# Reading mutations in a nanobody against a dinitrogenase iron-molybdenum cofactor biosynthesis protein

The target is a dinitrogenase iron-molybdenum cofactor biosynthesis protein from Bacillota: MKIVLPVEDRSIDAKVSAHFGRTQYYLAYDDITREYDIEENTAAKSQGGAGIKAAQTVVDLGADVLITPRLGENAAEVLRAAGVRLYASIEGTAFTNISRMIKGELETLEGIHPGFHGHGEK

The starting nanobody, numbered sequentially along its chain, is: QVQLQESGGGLVQAGGSLRLSCTTSGFISSIFFLSWFRQAPGEEREFVGRIVVGSGRTRYADSVKGRFTISRDNAKNTFYLQMNSLKTEDTAVYYCAAVLFFSSETYWGQGTQVTVSS

In silico complex, binder last:
């Protein structure tokens, strides 16, 4: 199982980044080999479509799982169609979240719609 | 703007093999990846596997890993799902789905029935 997360830096103690498409780095952890890599997000400074480009990167990395605090609707569509399972991160480091994911303790990331229901109608 | 049509479904005995086809038309040069999904009656649609068109890299659900293989024939604009060592739990309607570069839209086929008898 390969787990991908947006992370703030390259350290082993890297915290989960708040920004999936604009994060500086992605951590990829392989639960079979128990190895990880951290790669720079080359789409971080894109003028548009950063979320789509980041989703394409995650698919290319061979992810089975993405753990992130948030995800735009367009990125979610691409990832779900690729069979990537989506989980909501908790506060803390990437490896804290990986441990929780392996134990089945993370919630799924549902209802990803960036405010389209018309402001003030609720 | 992409049309997908599955074919090759049918009845097969457990332990047997079957090859499904997904024939593509329209703006097929823009396809980023193609996935196979399946749905048994009363269940949610389940991911089976995908192929990234540019790299040819594949990924499979754990339930089918080692038994199912995705491939492509560019000359025929067709993707295949080779299913070996079939089990009764593989009985489902199988769908192909395509995502184009820089698009959130997923294009779906109509599905083909696979029935695995014991």
């Amino acid at each position: 199982m390969k787990i991908v997360l947006p992370v703030e830096d390259r350290s082993i103690d890297a915290k989960v980044s708040a920004h999936f498409g604009r994060t500086q780095y992605y951590l990829a952890y392989d639960d079979i080999t128990r190895e990880y890599d951290i790669e720079e997000n080359t789409a971080a400074k894109s003028q548009g479509g950063a979320g789509i480009k980041a989703a394409q990167t995650v698919v290319d990395l061979g992810a089975d799982v993405l753990i992130t605090p948030r995800l735009g609707e367009n990125a979610a569509e691409v990832l779900r169609a690729a069979g990537v399972r989506l989980y909501a991160s908790i506060e803390g480091t990437a490896f804290t979240n990986i441990s929780r994911m392996i134990k089945g303790e993370l919630e799924t990331l549902e209802g990803i719609h960036p405010g389209f229901h018309g402001h003030g109608e609720k | 703007q992409v049309q997908l049509q599955e074919s090759g479904g049918g009845l097969v005995q457990a332990g047997g093999s079957l090859r499904l086809s997904c024939t593509t038309s329209g703006f097929i040069s823009s396809i980023f990846f193609l996935s196979w999904f399946r749905q048994a009656p009363g269940e949610e649609r389940e991911f089976v596997g995908r192929i990234v068109v540019g790299s040819g890299r594949t990924r499979y659900a754990d339930s089918v890993k080692g038994r199912f293989t995705i491939s492509r024939d560019n000359a025929k604009n067709t993707f295949y799902l080779q299913m070996n060592s079939l089990k009764t739990e593989d009985t489902a309607v199988y769908y192909c789905a395509a995502v184009l570069f820089f698009s959130s839209e997923t294009y779906w086929g109509q599905g083909t029935q696979v029935t695995v008898s014991s």

All structures here are modeled, and their effects on binding are estimates that no experiment has tested.

## Methionine in place of Val52

Val52, in the nanobody's CDR2 loop, only grazes target Val59 and Asp60. What does methionine do here?

It is predicted to boost binding greatly, and this variant becomes the parent sequence. Met52 rests against both residues, probably thanks to its longer reach. Elsewhere, the backbone of binder Leu100 gains a hydrogen bond to target Gln56, while binder Phe33 loses contact with target Val78.

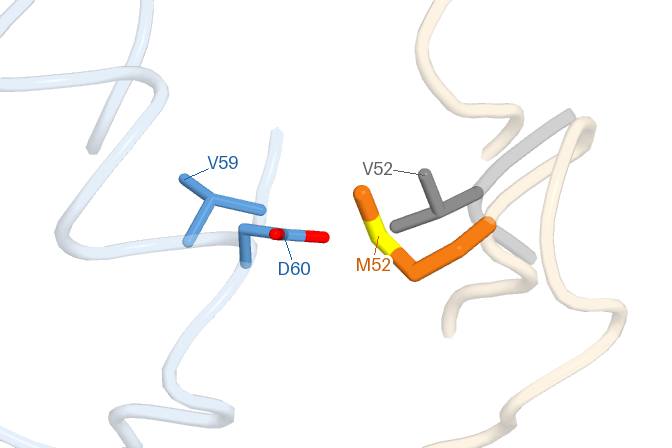
Methionine (orange) in place of Val52 (gray), with target Val59 and Asp60 (blue). Only one of the repeated predictions is pictured each time, with dashes for its possible hydrogen bonds; the text goes by what most predictions agree on, which may be fewer bonds.

## Aspartate in place of Phe101

Phe101 in CDR3 hardly reaches target Gln56. Does changing it to aspartate matter?

Predicted binding diminishes sharply, so the mutation is dropped. The model finds no reliable pose, and the faint original contact does not explain why.

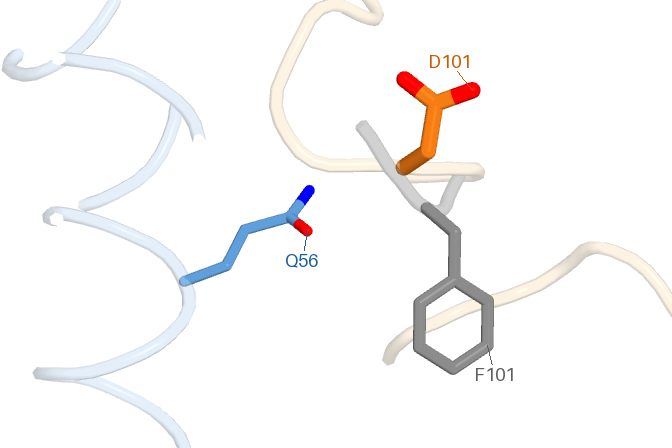
Aspartate in place of Phe101, overlaid on the parent pose near target Gln56.

## Glutamine in place of Arg50, tryptophan in place of Tyr107

Arg50 in CDR2 lies against target Val59 and Ala82 and hydrogen-bonds to the backbone of Ala63 and Ala82. Tyr107 in CDR3 has no lasting contact. How do glutamine and tryptophan fare?

Together they are predicted to diminish binding greatly, and the parent sequence stays. The pose is uncertain. Shorter, neutral glutamine may miss arginine's backbone bonds, though tryptophan could contribute.

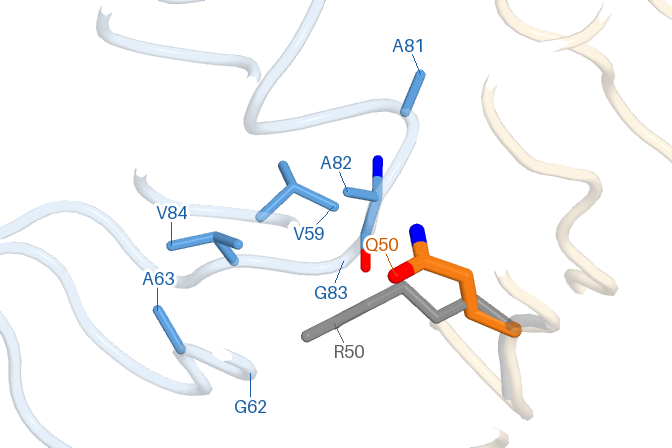
Glutamine in place of Arg50, overlaid on the parent pose near target Val59, Ala63 and Ala82.

## Histidine in place of Phe33, leucine in place of Val99

Phe33 in CDR1 covers target Val59, Ala81 and Ala82, while Val99 in CDR3 brushes target Gln56 and Ala81. What follows from histidine and leucine?

Modeled binding diminishes steeply, and neither is kept. No dependable pose emerges. Polar histidine may suit this nonpolar patch poorly, or leucine may crowd its neighbors.

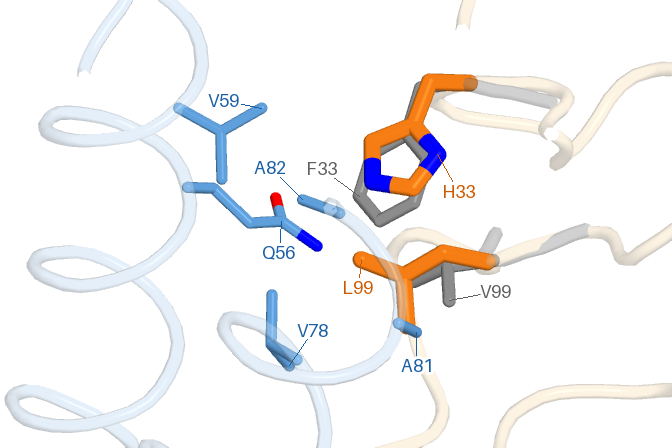
Histidine in place of Phe33 and leucine in place of Val99, overlaid on the parent pose near target Gln56, Val59, Ala81 and Ala82.

## Isoleucine in place of Phe33, histidine in place of Arg59

Arg59 in CDR2 rests on target Gly62, hydrogen-bonds to its backbone and forms a salt bridge with target Asp64. What if it becomes histidine while binder Phe33, on the nonpolar patch, becomes isoleucine?

The pair is predicted to diminish binding greatly and is set aside. Ile33 retains only target Ala82, and His59 only a hydrogen bond to target Asp64. Either loss could be responsible.

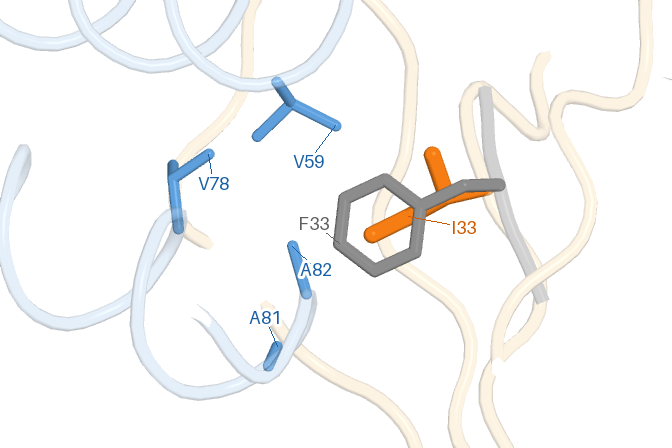
Isoleucine in place of Phe33, with target Val59, Val78, Ala81 and Ala82.

## Leucine in place of Phe33, glycine in place of Phe102

Phe102 in CDR3 leans on target Lys53 and bonds through its backbone to target Gln56. What happens with glycine there and leucine at binder position 33, over the nonpolar patch?

This variant is predicted to boost binding and becomes the parent sequence. Leu33 touches target Ala82, and Gly102 keeps the backbone bond, which needs no side chain. The reduced contacts do not explain the gain, and neither mutation can be credited alone.

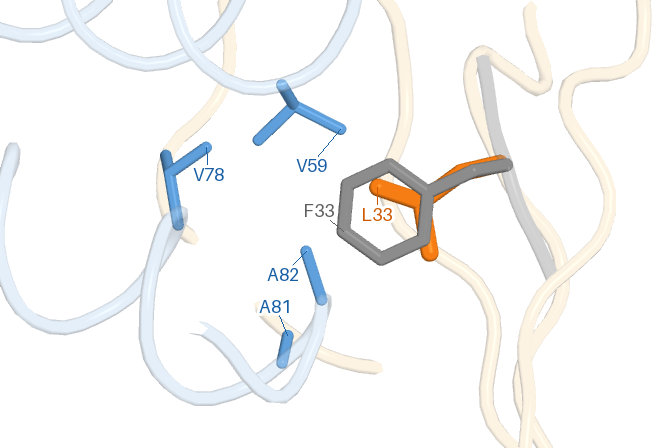
Leucine in place of Phe33, with target Val59, Val78, Ala81 and Ala82.

## Leucine in place of Phe32, glycine in place of Ser104

Phe32 in CDR1 spans target Gln56, Val59 and Asp60. Ser104 in CDR3 nestles against target Ile52 and Asn74, hydrogen-bonding to the latter. How do the smaller leucine and glycine compare?

They diminish predicted binding severely and are not retained. The pose is unreliable, perhaps because the ring across the helix and the serine hydroxyl are both gone.

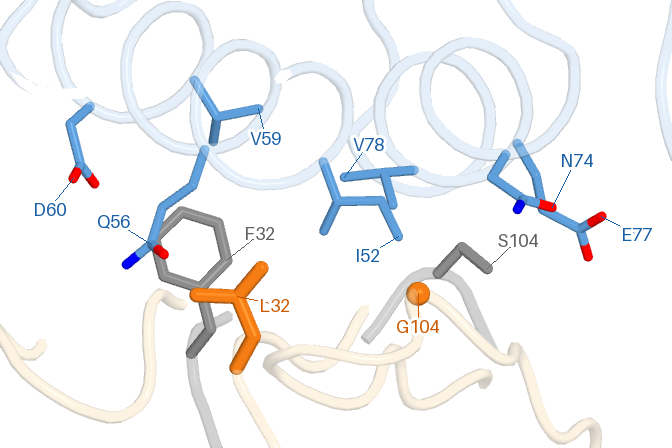
Leucine in place of Phe32 and glycine in place of Ser104, with target Ile52, Gln56, Val59, Asp60 and Asn74.

## Methionine in place of Arg50, tyrosine in place of Arg59

Both binder arginines bond to the target's backbone, and Arg59 also pairs with target Asp64. What comes of methionine and tyrosine?

Binding is expected to diminish greatly, so the arginines remain. The model settles on no trustworthy pose, plausibly for want of their charged hydrogen-bond donors.

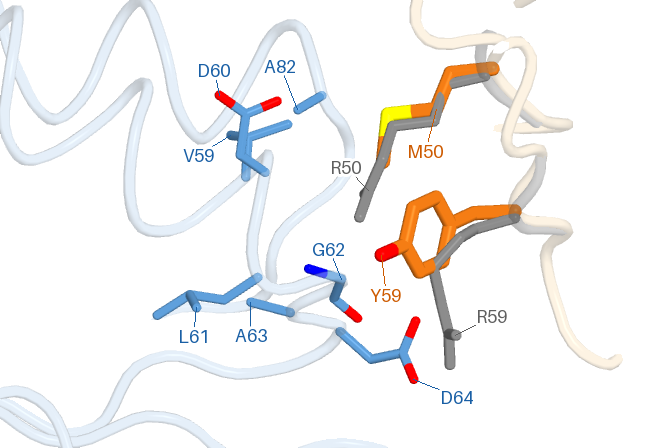
Methionine in place of Arg50 and tyrosine in place of Arg59, overlaid on the parent pose near target Gly62, Ala63, Asp64 and Ala82.

## Histidine in place of Arg59

Binder Arg59 holds target Gly62 and Asp64. What does histidine do by itself?

It is predicted to diminish binding and is discarded. His59 hydrogen-bonds to Asp64 but gives up Gly62 and the salt bridge, probably because it is shorter and mostly uncharged.

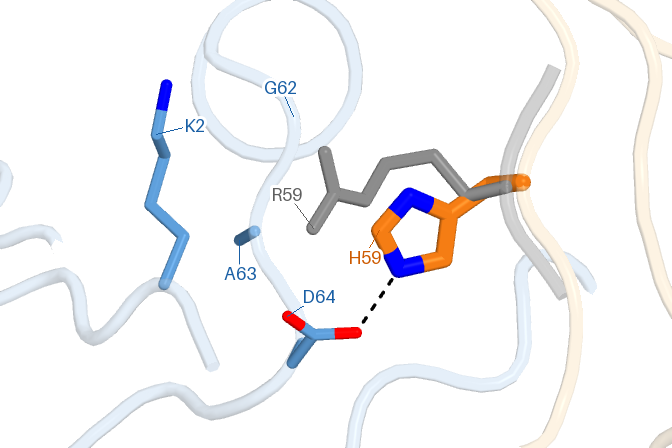
Histidine in place of Arg59, with target Lys2, Gly62, Ala63 and Asp64.

## Aspartate in place of Ser35, leucine in place of Gly102

Ser35 in CDR1 hydrogen-bonds to the backbone of target Ala81, and binder Gly102 to target Gln56. Where do aspartate and leucine lead?

Computed binding diminishes sharply, leaving the parent sequence unchanged. No clear pose forms. Charged aspartate cannot donate a hydrogen bond to a backbone carbonyl, which may be the cause, although leucine's share is unknown.

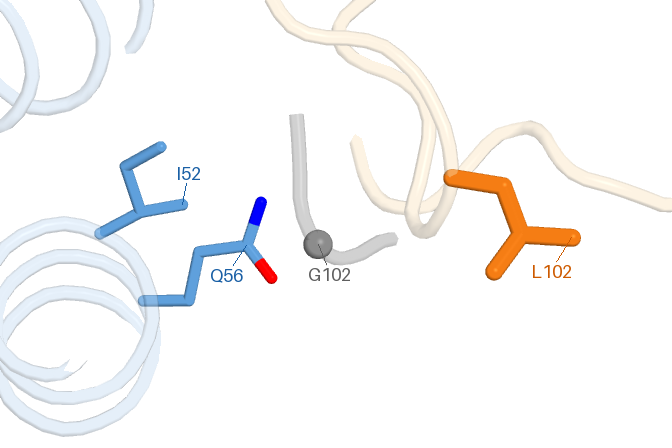
Leucine in place of Gly102, overlaid on the parent pose near target Ile52 and Gln56.

## Tryptophan in place of Arg50, glutamate in place of Ser103

Binder Arg50 bridges target Ala63 and Ala82, while the backbone of Ser103 in CDR3 bonds to target Gln56. What do tryptophan and glutamate change?

They are predicted to diminish binding greatly and are dropped. Trp50 keeps target Val59 and Ala82 but loses the Ala63 bond, and Glu103 merely skims the target. The pose shifts, and binder Phe32 leaves target Asp60. Either lost hydrogen bond may have helped position the nanobody.

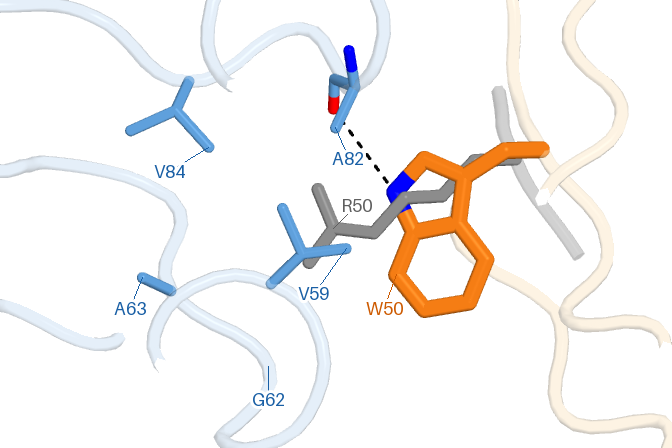
Tryptophan in place of Arg50, with target Val59, Ala63 and Ala82.

## Valine in place of Met52, valine in place of Thr106

Binder Met52 now rests on target Val59. Thr106 in CDR3 touches target Ala81 and hydrogen-bonds to target Glu77. What if both become valine?

The combination is predicted to boost binding and becomes the parent sequence. Val52 again only grazes the target, Val106 keeps Ala81 without the Glu77 bond, and binder Leu33 gains contact with Ala81. Since methionine earlier beat valine at 52, a more nonpolar setting for Ala81 may explain the gain, but Val106 is not tested alone.

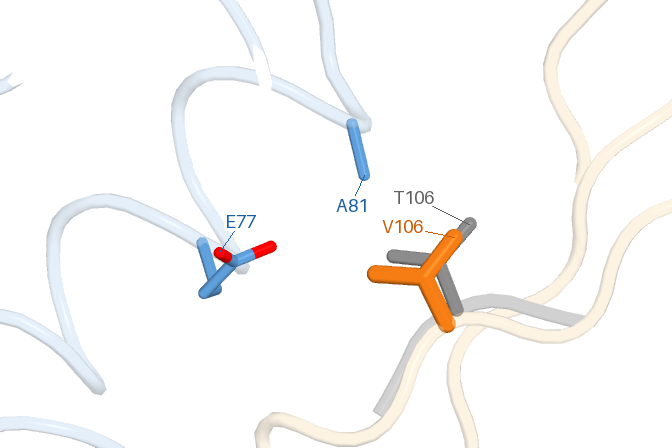
Valine in place of Thr106, with target Glu77 and Ala81.

## Methionine in place of Ser103

Binder Ser103 bonds through its backbone to target Gln56. How does methionine compare?

Predicted binding is about the same, and serine stays. The bond survives, presumably because it does not involve the side chain, though binder Ser104 loses its hydrogen bond to target Asn74.

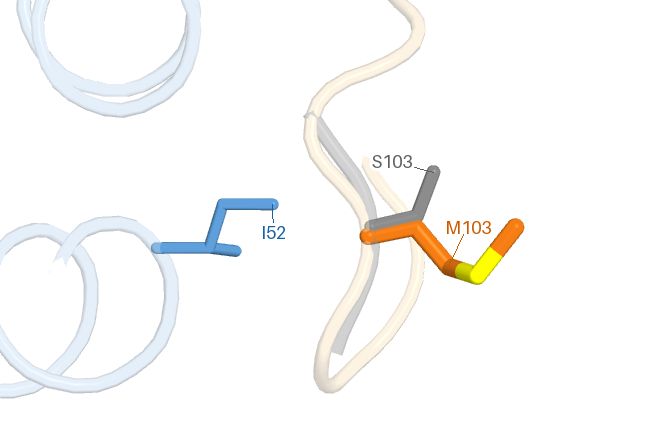
Methionine in place of Ser103, with target Ile52.

## Aspartate in place of Phe101, in the current parent sequence

Binder Phe101 still just brushes target Gln56. What does aspartate do now?

It leaves predicted binding essentially unchanged and is not adopted. Asp101 makes the same faint contact. The earlier large penalty therefore seems to depend on the surrounding sequence, in a way the contacts do not reveal.

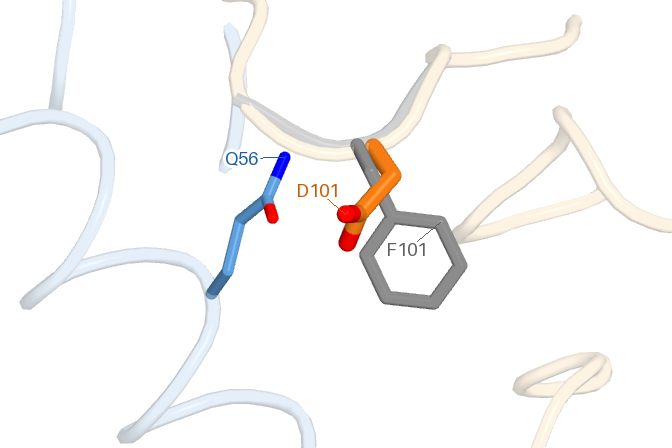
Aspartate in place of Phe101, with target Gln56.

## Threonine in place of Leu33, isoleucine in place of Val52

Binder Leu33 covers target Ala81 and Ala82, and binder Val52 skims target Val59 and Asp60. What results from threonine and isoleucine?

Modeled binding diminishes greatly, so the parent sequence stands. Ile52 reaches Val59, but Thr33 scarcely meets the target. Binder Arg50 loses its bond to target Ala63, while binder Arg59 settles against target Asp64. Small, polar threonine may cover the alanines poorly, though its effect is not isolated.

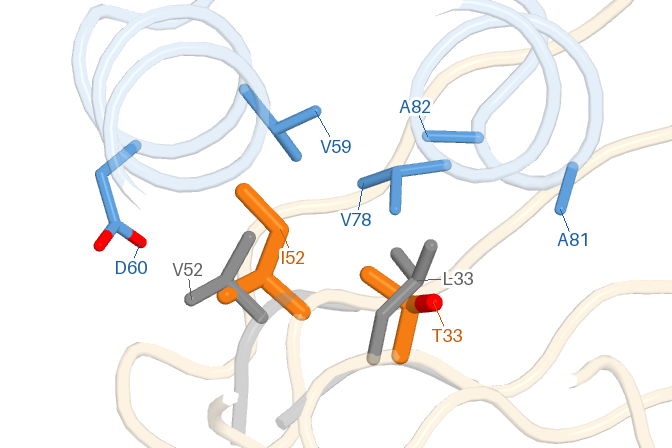
Threonine in place of Leu33 and isoleucine in place of Val52, with target Val59, Asp60, Ala81 and Ala82.

## Threonine in place of Ser104

Binder Ser104 sits against target Ile52 and hydrogen-bonds to target Asn74. What does threonine's extra methyl group do?

It is predicted to diminish binding, and serine is retained. Thr104 touches both residues without the hydrogen bond, and binder Ser103 loses its backbone bond to target Gln56. Branching may nudge the loop out of position.

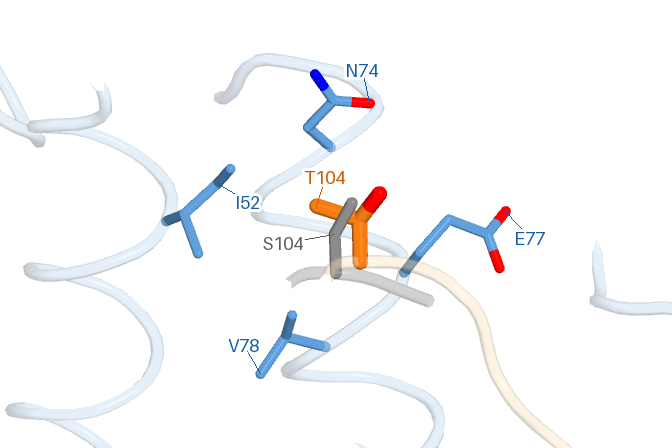
Threonine in place of Ser104, with target Ile52, Asn74, Glu77 and Val78.

## Lysine in place of Val52, tyrosine in place of Ser104

Binder Val52 grazes target Val59 and Asp60, while binder Ser104 meets target Ile52 and Asn74. How do lysine and tyrosine fare?

Predicted binding diminishes, and neither is kept. Lys52 forms a salt bridge with Asp60. Tyr104 spreads over target Gly51, Ile52, Asn74, Ala75 and Val78 and bonds to the Ile52 backbone. However, binder Leu33, Arg50 and Arg57 lose contacts with target Ala81, Val59 and Asp60, respectively, which may outweigh the additions.

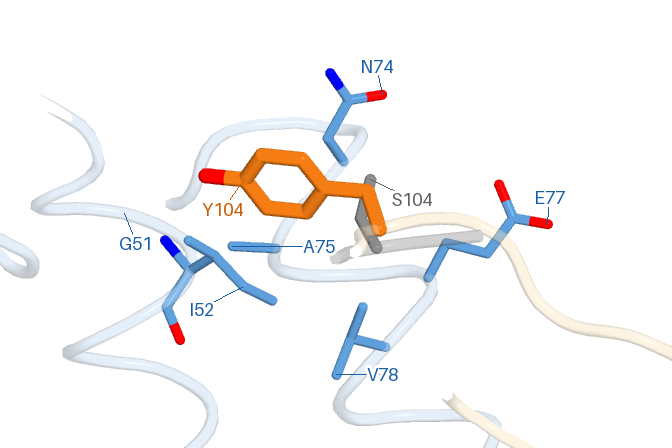
Tyrosine in place of Ser104, with target Gly51, Ile52, Asn74, Ala75 and Val78.

## What this target wants from a binder

The best design has leucine in place of Phe33, glycine in place of Phe102 and valine in place of Thr106. Together they are predicted to boost binding greatly over the start, with a confidently modeled interface.

Its sequence is: QVQLQESGGGLVQAGGSLRLSCTTSGFISSIFLLSWFRQAPGEEREFVGRIVVGSGRTRYADSVKGRFTISRDNAKNTFYLQMNSLKTEDTAVYYCAAVLFGSSEVYWGQGTQVTVSS

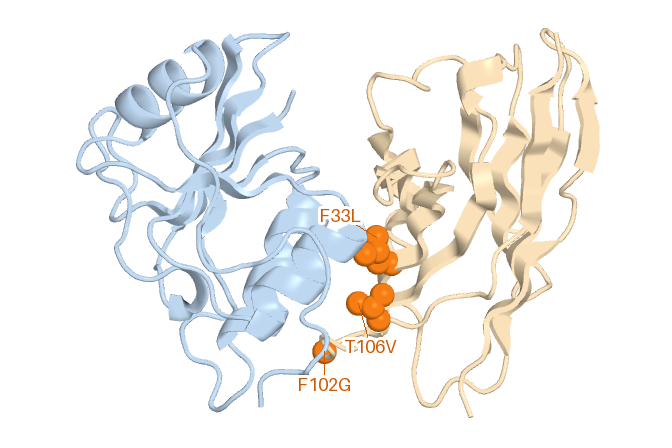
The final complex, with the target pale blue, the binder pale orange and side chains that differ from the start as orange spheres.

The predictions favor nonpolar cover for the target's helices: binder Phe32 over target Gln56, Val59 and Asp60, and binder Leu33, Val106 and framework Phe37 and Phe47 around target Ala81, Ala82 and the adjoining Gly83.

They also favor hydrogen-bond donors for the target's backbone. Binder Ser35 reaches target Ala81, and the CDR2 arginines at 50, 57 and 59 reach target Ala63 and Ala82, Asp60, and Gly62, respectively, with Arg59 adding a salt bridge to target Asp64. In CDR3, the backbone at 100, 102 and 103 holds target Gln56, while serine at 104 suits the space by target Ile52 and Asn74.

The models argue against replacing binder Arg50, Arg59 or Ser104, or putting polar residues at 33 or a charge at 35, although much of this evidence comes from paired mutations. Larger side chains are also best avoided where their new contacts come at the expense of existing ones.